# Shaping a minibinder against Neodiprion lysozyme

## The starting design

The target is a lysozyme from Neodiprion, and the binder is a helical protein of 67 residues. All structures here are computed, as is every judgment that binding rises, falls or holds steady.

Target sequence: MSGLIRRGLTATVILAILLTPDSISAKKYTRRELARGLMSLGVSKDDIAMWICIATHESGLDSDAINRCNDDSSWDHGLWQINDKYWVGRNRRGGACGFSAAEVRGDNLANAVQCVRYILDEHRRLQGDGWLAWSVYSDQRHCRGDLSSYVEGCF

Starting binder: MRYTREFMVRAIKAYKEQPVSPAARYLLRAFLEDLEYELEHGDLSEAERRSAERYREIIQRILEEAE

The binder's first helix lies against a target helix bearing Glu122, His123, Leu126 and Gln127. Its second helix crosses the target loop containing Lys85, Tyr86 and Trp87, and its N-terminal loop reaches toward target Asp71 and Asp76. Each trial edits the parent sequence, meaning the best binder so far.

## The second helix

Binder Leu27 rests against target Tyr86 and Trp87. Does L27E loosen the predicted hold on the target?

Yes, greatly, and the variant finds no reliable pose. Glutamate probably pays heavily to shed water between aromatic rings, where leucine sits comfortably.

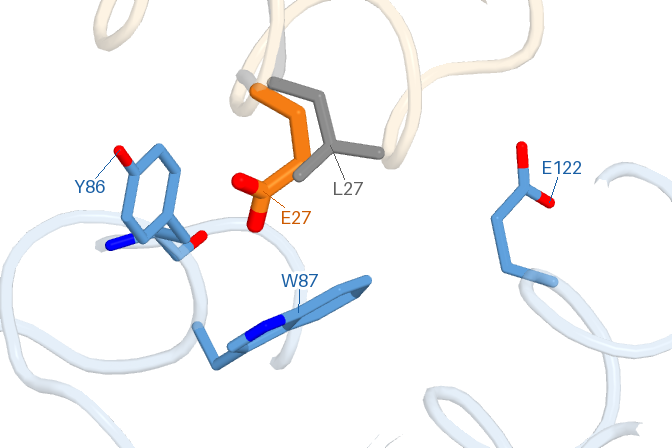
L27E overlaid on the parent's pose near target Tyr86, Trp87 and Glu122, with the old side chain gray, the new one orange and target residues blue. In every panel, a dashed line is a polar contact in that particular model; only those that persist from model to model count as bonds in the text.

Binder Ala23 touches target Tyr118 and Glu122, with a backbone hydrogen bond to the former, while binder Ala24 grazes that glutamate. Would A23Y+A24L compromise modelled binding?

Yes, severely, leaving no trustworthy placement. Two larger side chains may crowd this close approach, though their effects cannot be separated.

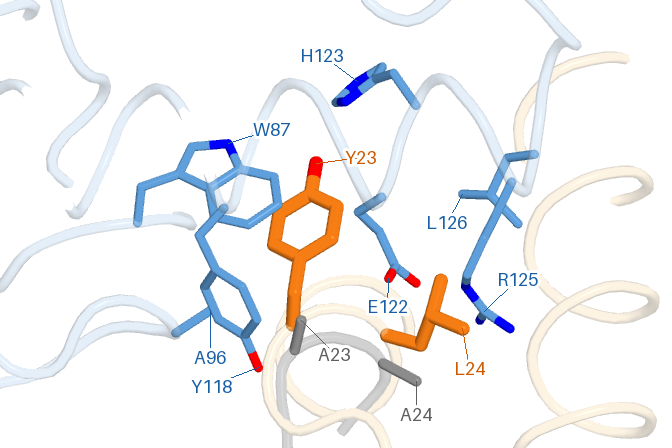
A23Y+A24L overlaid on the parent's pose near target Trp87, Ala96, Tyr118 and Glu122.

## The N-terminal loop and its neighboring helices

Binder Arg2 forms a salt bridge with target Asp71, and binder Tyr37 has no lasting contact. Does the R2Y+Y37R variant retain less predicted affinity than its parent?

No, it holds more, and becomes the parent sequence. Tyr2 lies against target Asp71 and Asp72, while Arg37 sits near the like-charged target Lys85. New hydrogen bonds link binder Met1 to target Gln81, through their backbones, and binder Ser21 to target Glu122. These may outweigh the lost salt bridge, but neither edit can be credited alone.

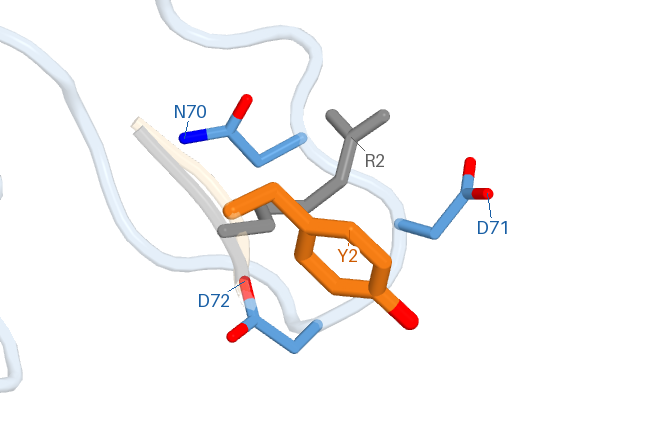
R2Y beside target Asn70, Asp71 and Asp72.

Binder Tyr3 touches target Tyr86 and hydrogen-bonds to target Trp87 and His123. Binder Tyr15 bonds to target Glu122 and touches target Leu126. Does Y3F+Y15F weaken the computed grip?

Yes, the grip is reduced. Phe3 still nestles among the same three rings, but Phe15 loses steady contact, and binder Met1 loses backbone bonds to target Gln81 and Asn83. Removing both hydroxyls plausibly sacrifices polar contacts with too little in return.

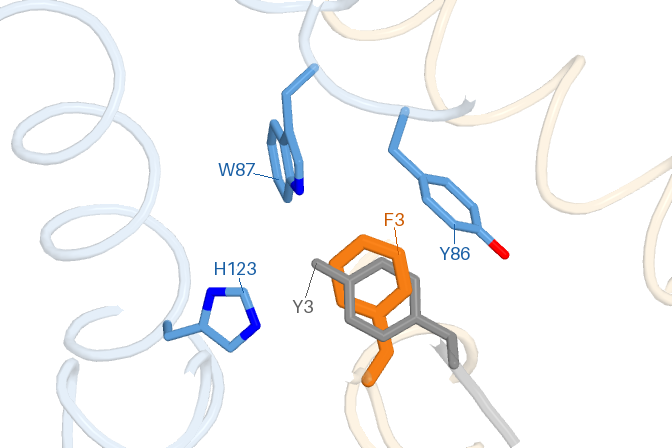
Y3F among target Tyr86, Trp87 and His123.

Binder Ala14 and Ala24 skim target Leu126 and Glu122, respectively, and binder Asp34 forms a salt bridge with target Lys85. Is A14L+A24P+D34N expected to compromise binding?

Yes, badly, and no dependable pose emerges. Asparagine lacks the charge for the salt bridge, proline can disturb a helix, and leucine adds bulk. Any of these could contribute.

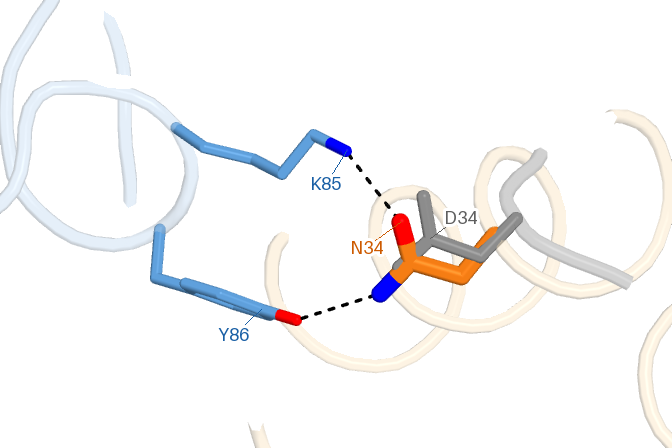
D34N near target Lys85 and Tyr86.

Binder Phe7 lies across target His123, Leu126 and Gln127, while binder Arg37 is near target Lys85. Does F7T+R37H leave less predicted affinity?

Yes, far less, with no convincing pose. Threonine cannot cover the surface that a phenyl ring does, which is a likely cause, although the histidine may also matter.

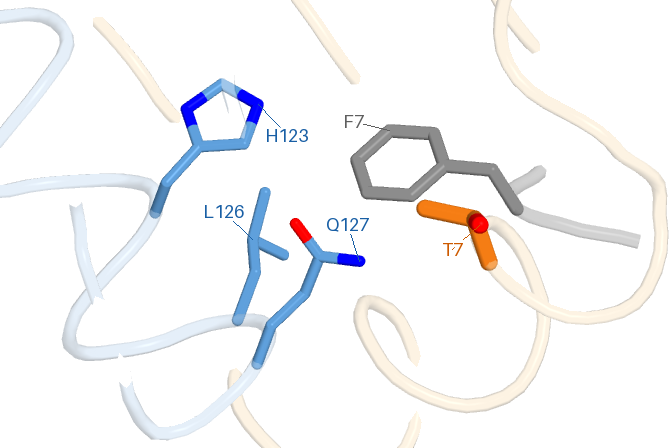
F7T near target His123, Leu126 and Gln127.

Binder Tyr3 still touches target Tyr86 and His123 and bonds to target Trp87 and His123. Does Y3M reduce the modelled hold?

No, the hold becomes firmer, and the edit is kept. Met3 gives up the hydrogen bonds and settles against target Tyr86 and Trp87. Binder Phe7 gains contact with target Trp87 and Glu122, and binder Arg10 bonds to the backbone of target Leu126, although binder Tyr2 and Tyr15 lose some packing. A flexible nonpolar chain may fit here better than a rigid ring, letting the first helix settle.

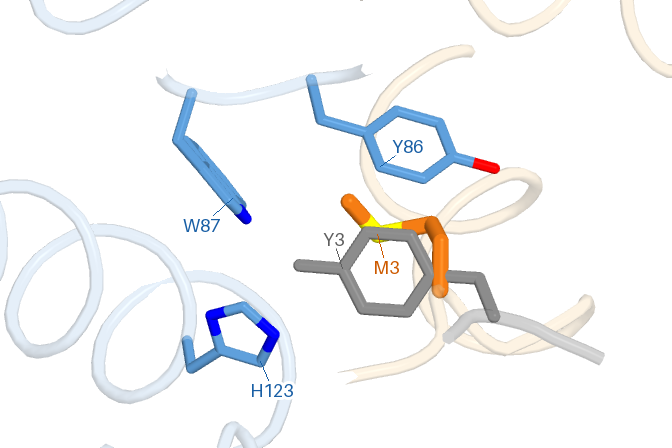
Y3M among target Tyr86, Trp87 and His123.

## The helix faces and the periphery

Binder Ala11 only brushes target Leu126, and binder Ala30 rests on target Tyr86. Would A11L+A30G compromise predicted binding?

It strengthens it, and both edits carry forward. Leu11 now presses on target Leu126, and the Gly30 backbone hydrogen-bonds to target Tyr86. Binder Arg37 gains a bond to the backbone of target Asp71 and moves clear of target Lys85, while binder Tyr15 loses its bond to target Glu122. Filling one gap while making room for the tyrosine could explain the gain, though neither edit is tested alone.

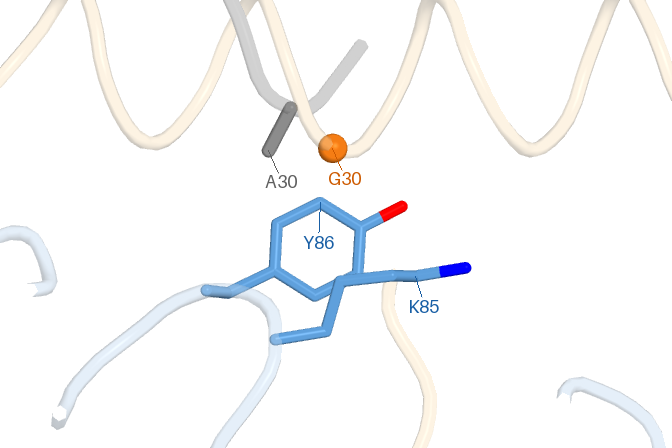
A30G beside target Lys85 and Tyr86.

In this parent, binder Gln18 and Val20, in a loop, and Glu57, in the third helix, make no persistent target contact. Does Q18A+V20G+E57A retain less computed affinity?

No, it retains about the same, and the parent stays. The new residues also remain out of contact, which probably explains the indifference. Binder Ala23 picks up contact with target Tyr118, to no evident benefit.

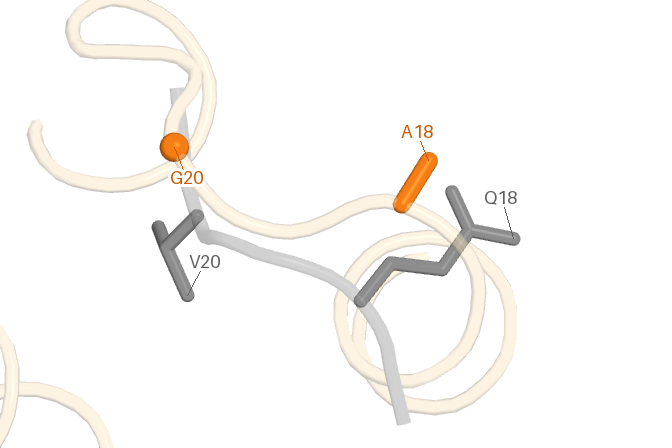
Q18A and V20G, with no target residue close enough to draw.

Binder Met3 touches target Tyr86, Trp87 and His123, binder Ala23 meets target Ala96, and binder Phe31 lies on target Tyr86. Does M3V+A23G+F31L loosen the expected hold?

Yes, by a wide margin. Val3 reaches only target Tyr86, Gly23 scarcely meets the target, and Leu31 keeps its contact. The hydrogen bonds from binder Gly30 and Arg37 disappear. Shrinking three side chains together probably leaves the interface underfilled.

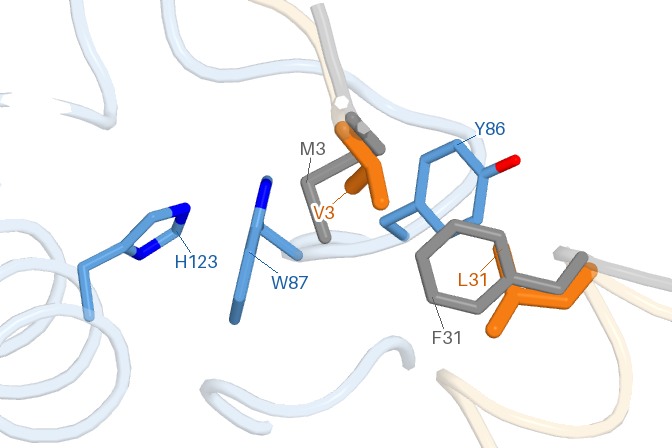
M3V and F31L near target Tyr86, Trp87 and His123.

Binder Val20 has no regular partner on the target. Does V20G alone compromise modelled binding?

No, it is essentially intact, and the parent is retained. Gly20 makes no steady contact either, suggesting that this loop side chain contributes little.

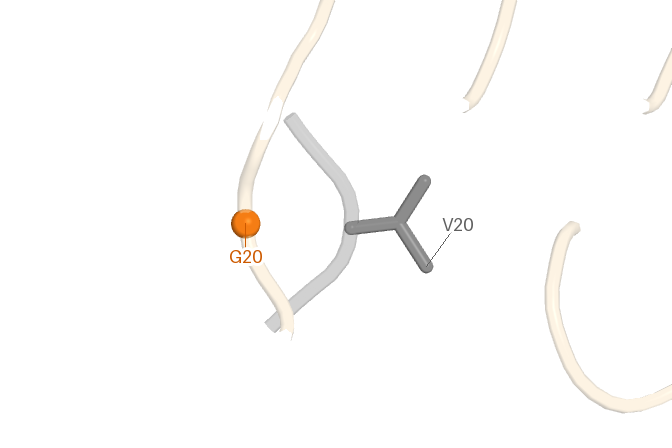
V20G, with no target residue close enough to draw.

Binder Gln60, in the third helix, likewise has no stable target contact. Does Q60E lower predicted affinity?

No, it stays about level, and the parent is unchanged. The added charge finds no partner and is presumably too remote to matter.

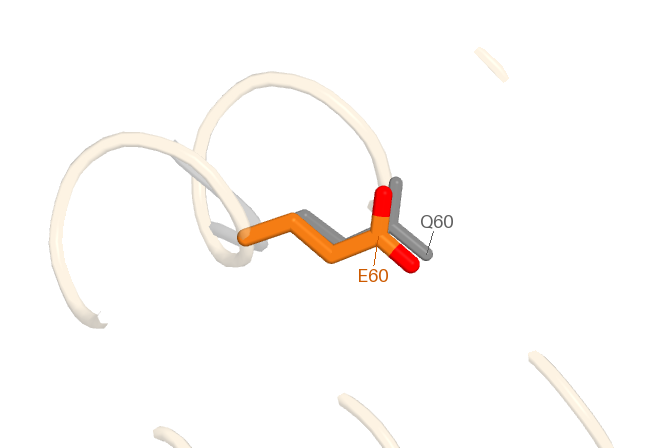
Q60E, with no target residue close enough to draw.

## Around the target's aromatic loop and adjoining helix

Binder Ala23 sits against target Ala96. Does A23F reduce the computed hold?

Yes, sharply. Phe23 touches more of the target, reaching Trp87, Ala96 and Glu122, but binder Gly30 loses its bond to target Tyr86. The ring may wedge the second helix out of position, so extra contact need not mean better fit.

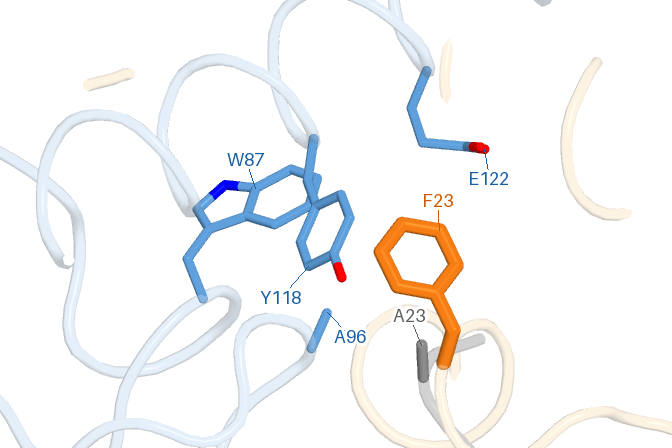
A23F among target Trp87, Ala96, Tyr118 and Glu122.

Binder Met3 lies among target Tyr86, Trp87 and His123. Binder Arg10 touches target Leu126 and bonds to its backbone, and binder Tyr15 grazes target Arg125. Is M3Y+R10P+Y15F predicted to compromise binding?

Yes, it weakens it. Tyr3 regains its hydrogen bonds and Phe15 meets target Leu126, but Pro10 makes no lasting contact, and binder Phe7 loses target Glu122, Leu126 and Gln127. The returning ring or the proline within the helix may be displacing Phe7.

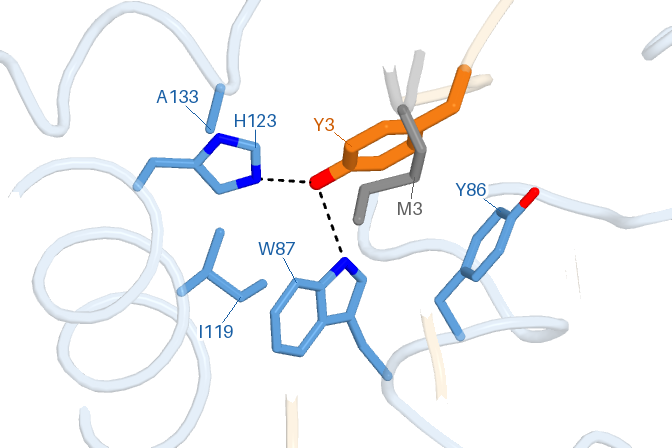
M3Y near target Tyr86, Trp87, Ile119, His123 and Ala133.

Binder Thr4 lightly touches target Gln127, while binder Leu28 and Gln60 have no steady contact. Does T4S+L28F+Q60E retain less modelled affinity?

No, it holds more, and becomes the parent sequence. Ser4 hydrogen-bonds to target Gln127, while Phe28 and Glu60 stay out of contact. Since Q60E alone made little difference, the new bond is a plausible explanation, but an indirect effect of Phe28 remains possible.

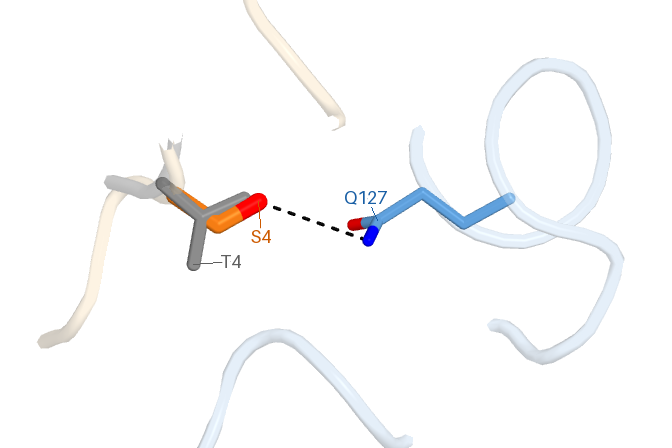
T4S beside target Gln127.

Binder Met3 rests on target Tyr86 and Trp87, and binder Phe7 spans target Glu122, His123, Leu126 and Gln127. Does M3Y+F7Q loosen the predicted grip?

Yes, drastically. Tyr3 touches target Tyr86 and bonds to target His123, but Gln7 merely skims target Leu132, and binder Arg10 lets go of target Leu126. The loss exceeds that of the previous variant carrying M3Y, consistent with a need for a large nonpolar group at position 7.

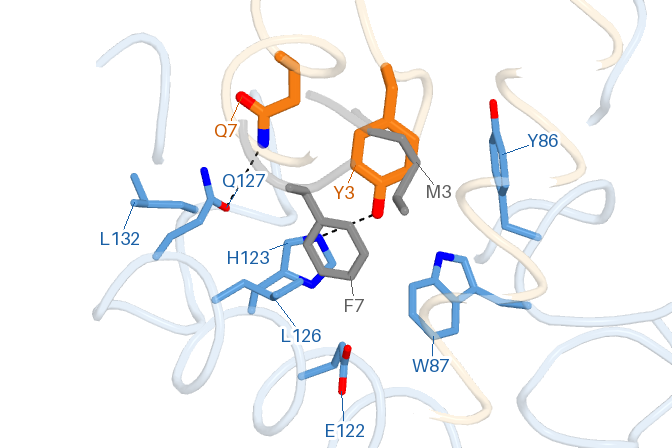
M3Y+F7Q near target Tyr86, Trp87, His123, Leu126 and Leu132.

Binder Leu27 touches target Tyr86, Trp87 and Ala96. The backbones of binder Gly30 and Phe31 both bond to target Tyr86, which Phe31 also lies against. Would L27I+G30Q+F31M compromise computed binding?

Yes, heavily, and no credible pose remains. Glutamine may fill the space the tyrosine needs, while the other edits reshape its nonpolar surroundings. Their individual shares are unknown.

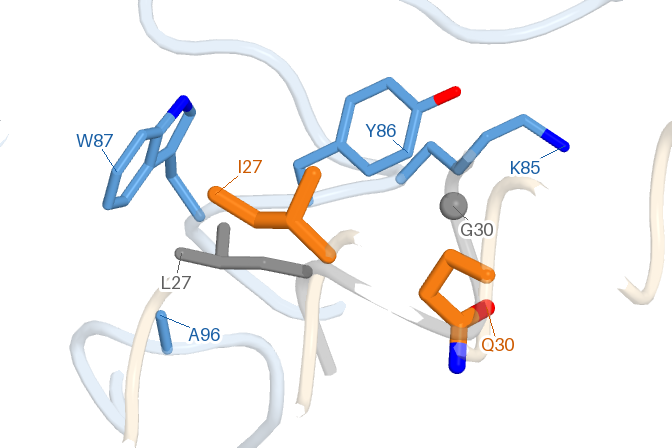
L27I and G30Q near target Lys85, Tyr86, Trp87 and Ala96.

## What this target wants from a binder

The best design overall carries R2Y+Y3M+T4S+A11L+L28F+A30G+Y37R+Q60E. It is predicted to bind far better than the start, with a confidently modelled interface.

Final binder: MYMSREFMVRLIKAYKEQPVSPAARYLFRGFLEDLERELEHGDLSEAERRSAERYREIIERILEEAE

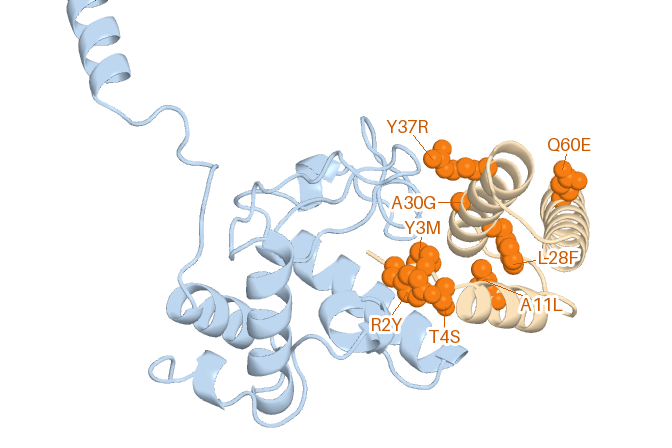
The final complex, with the target pale blue, the binder pale orange and side chains that differ from the start as orange spheres.

The predictions favor close nonpolar packing around target Tyr86 and Trp87, supplied by binder Met3, Leu27 and Phe31. Flexible methionine does better than tyrosine at position 3, despite forming no hydrogen bonds. Along the target helix around Leu126, they favor an aromatic ring at binder position 7, with leucine at 11. Small residues appear to suit the closest approaches: alanine at 23, against target Ala96, and glycine at 30, where the backbone meets target Tyr86.

Polar contacts line the edge of the favored design. Binder Ser4 bonds to target Gln127, binder Asp34 pairs with target Lys85, and binder Arg10 and Arg37 reach the backbones of target Leu126 and Asp71. Binder positions 18, 20, 57 and 60 tolerate the changes tried.

The clearest predicted liabilities are a negative charge at binder position 27 and a bulky ring at 23. With less certainty, because they appear only in combined edits, the predictions also disfavor polar replacements for Phe7, bulk at 30, proline in the contacting helices, and shrinking several interface side chains at once.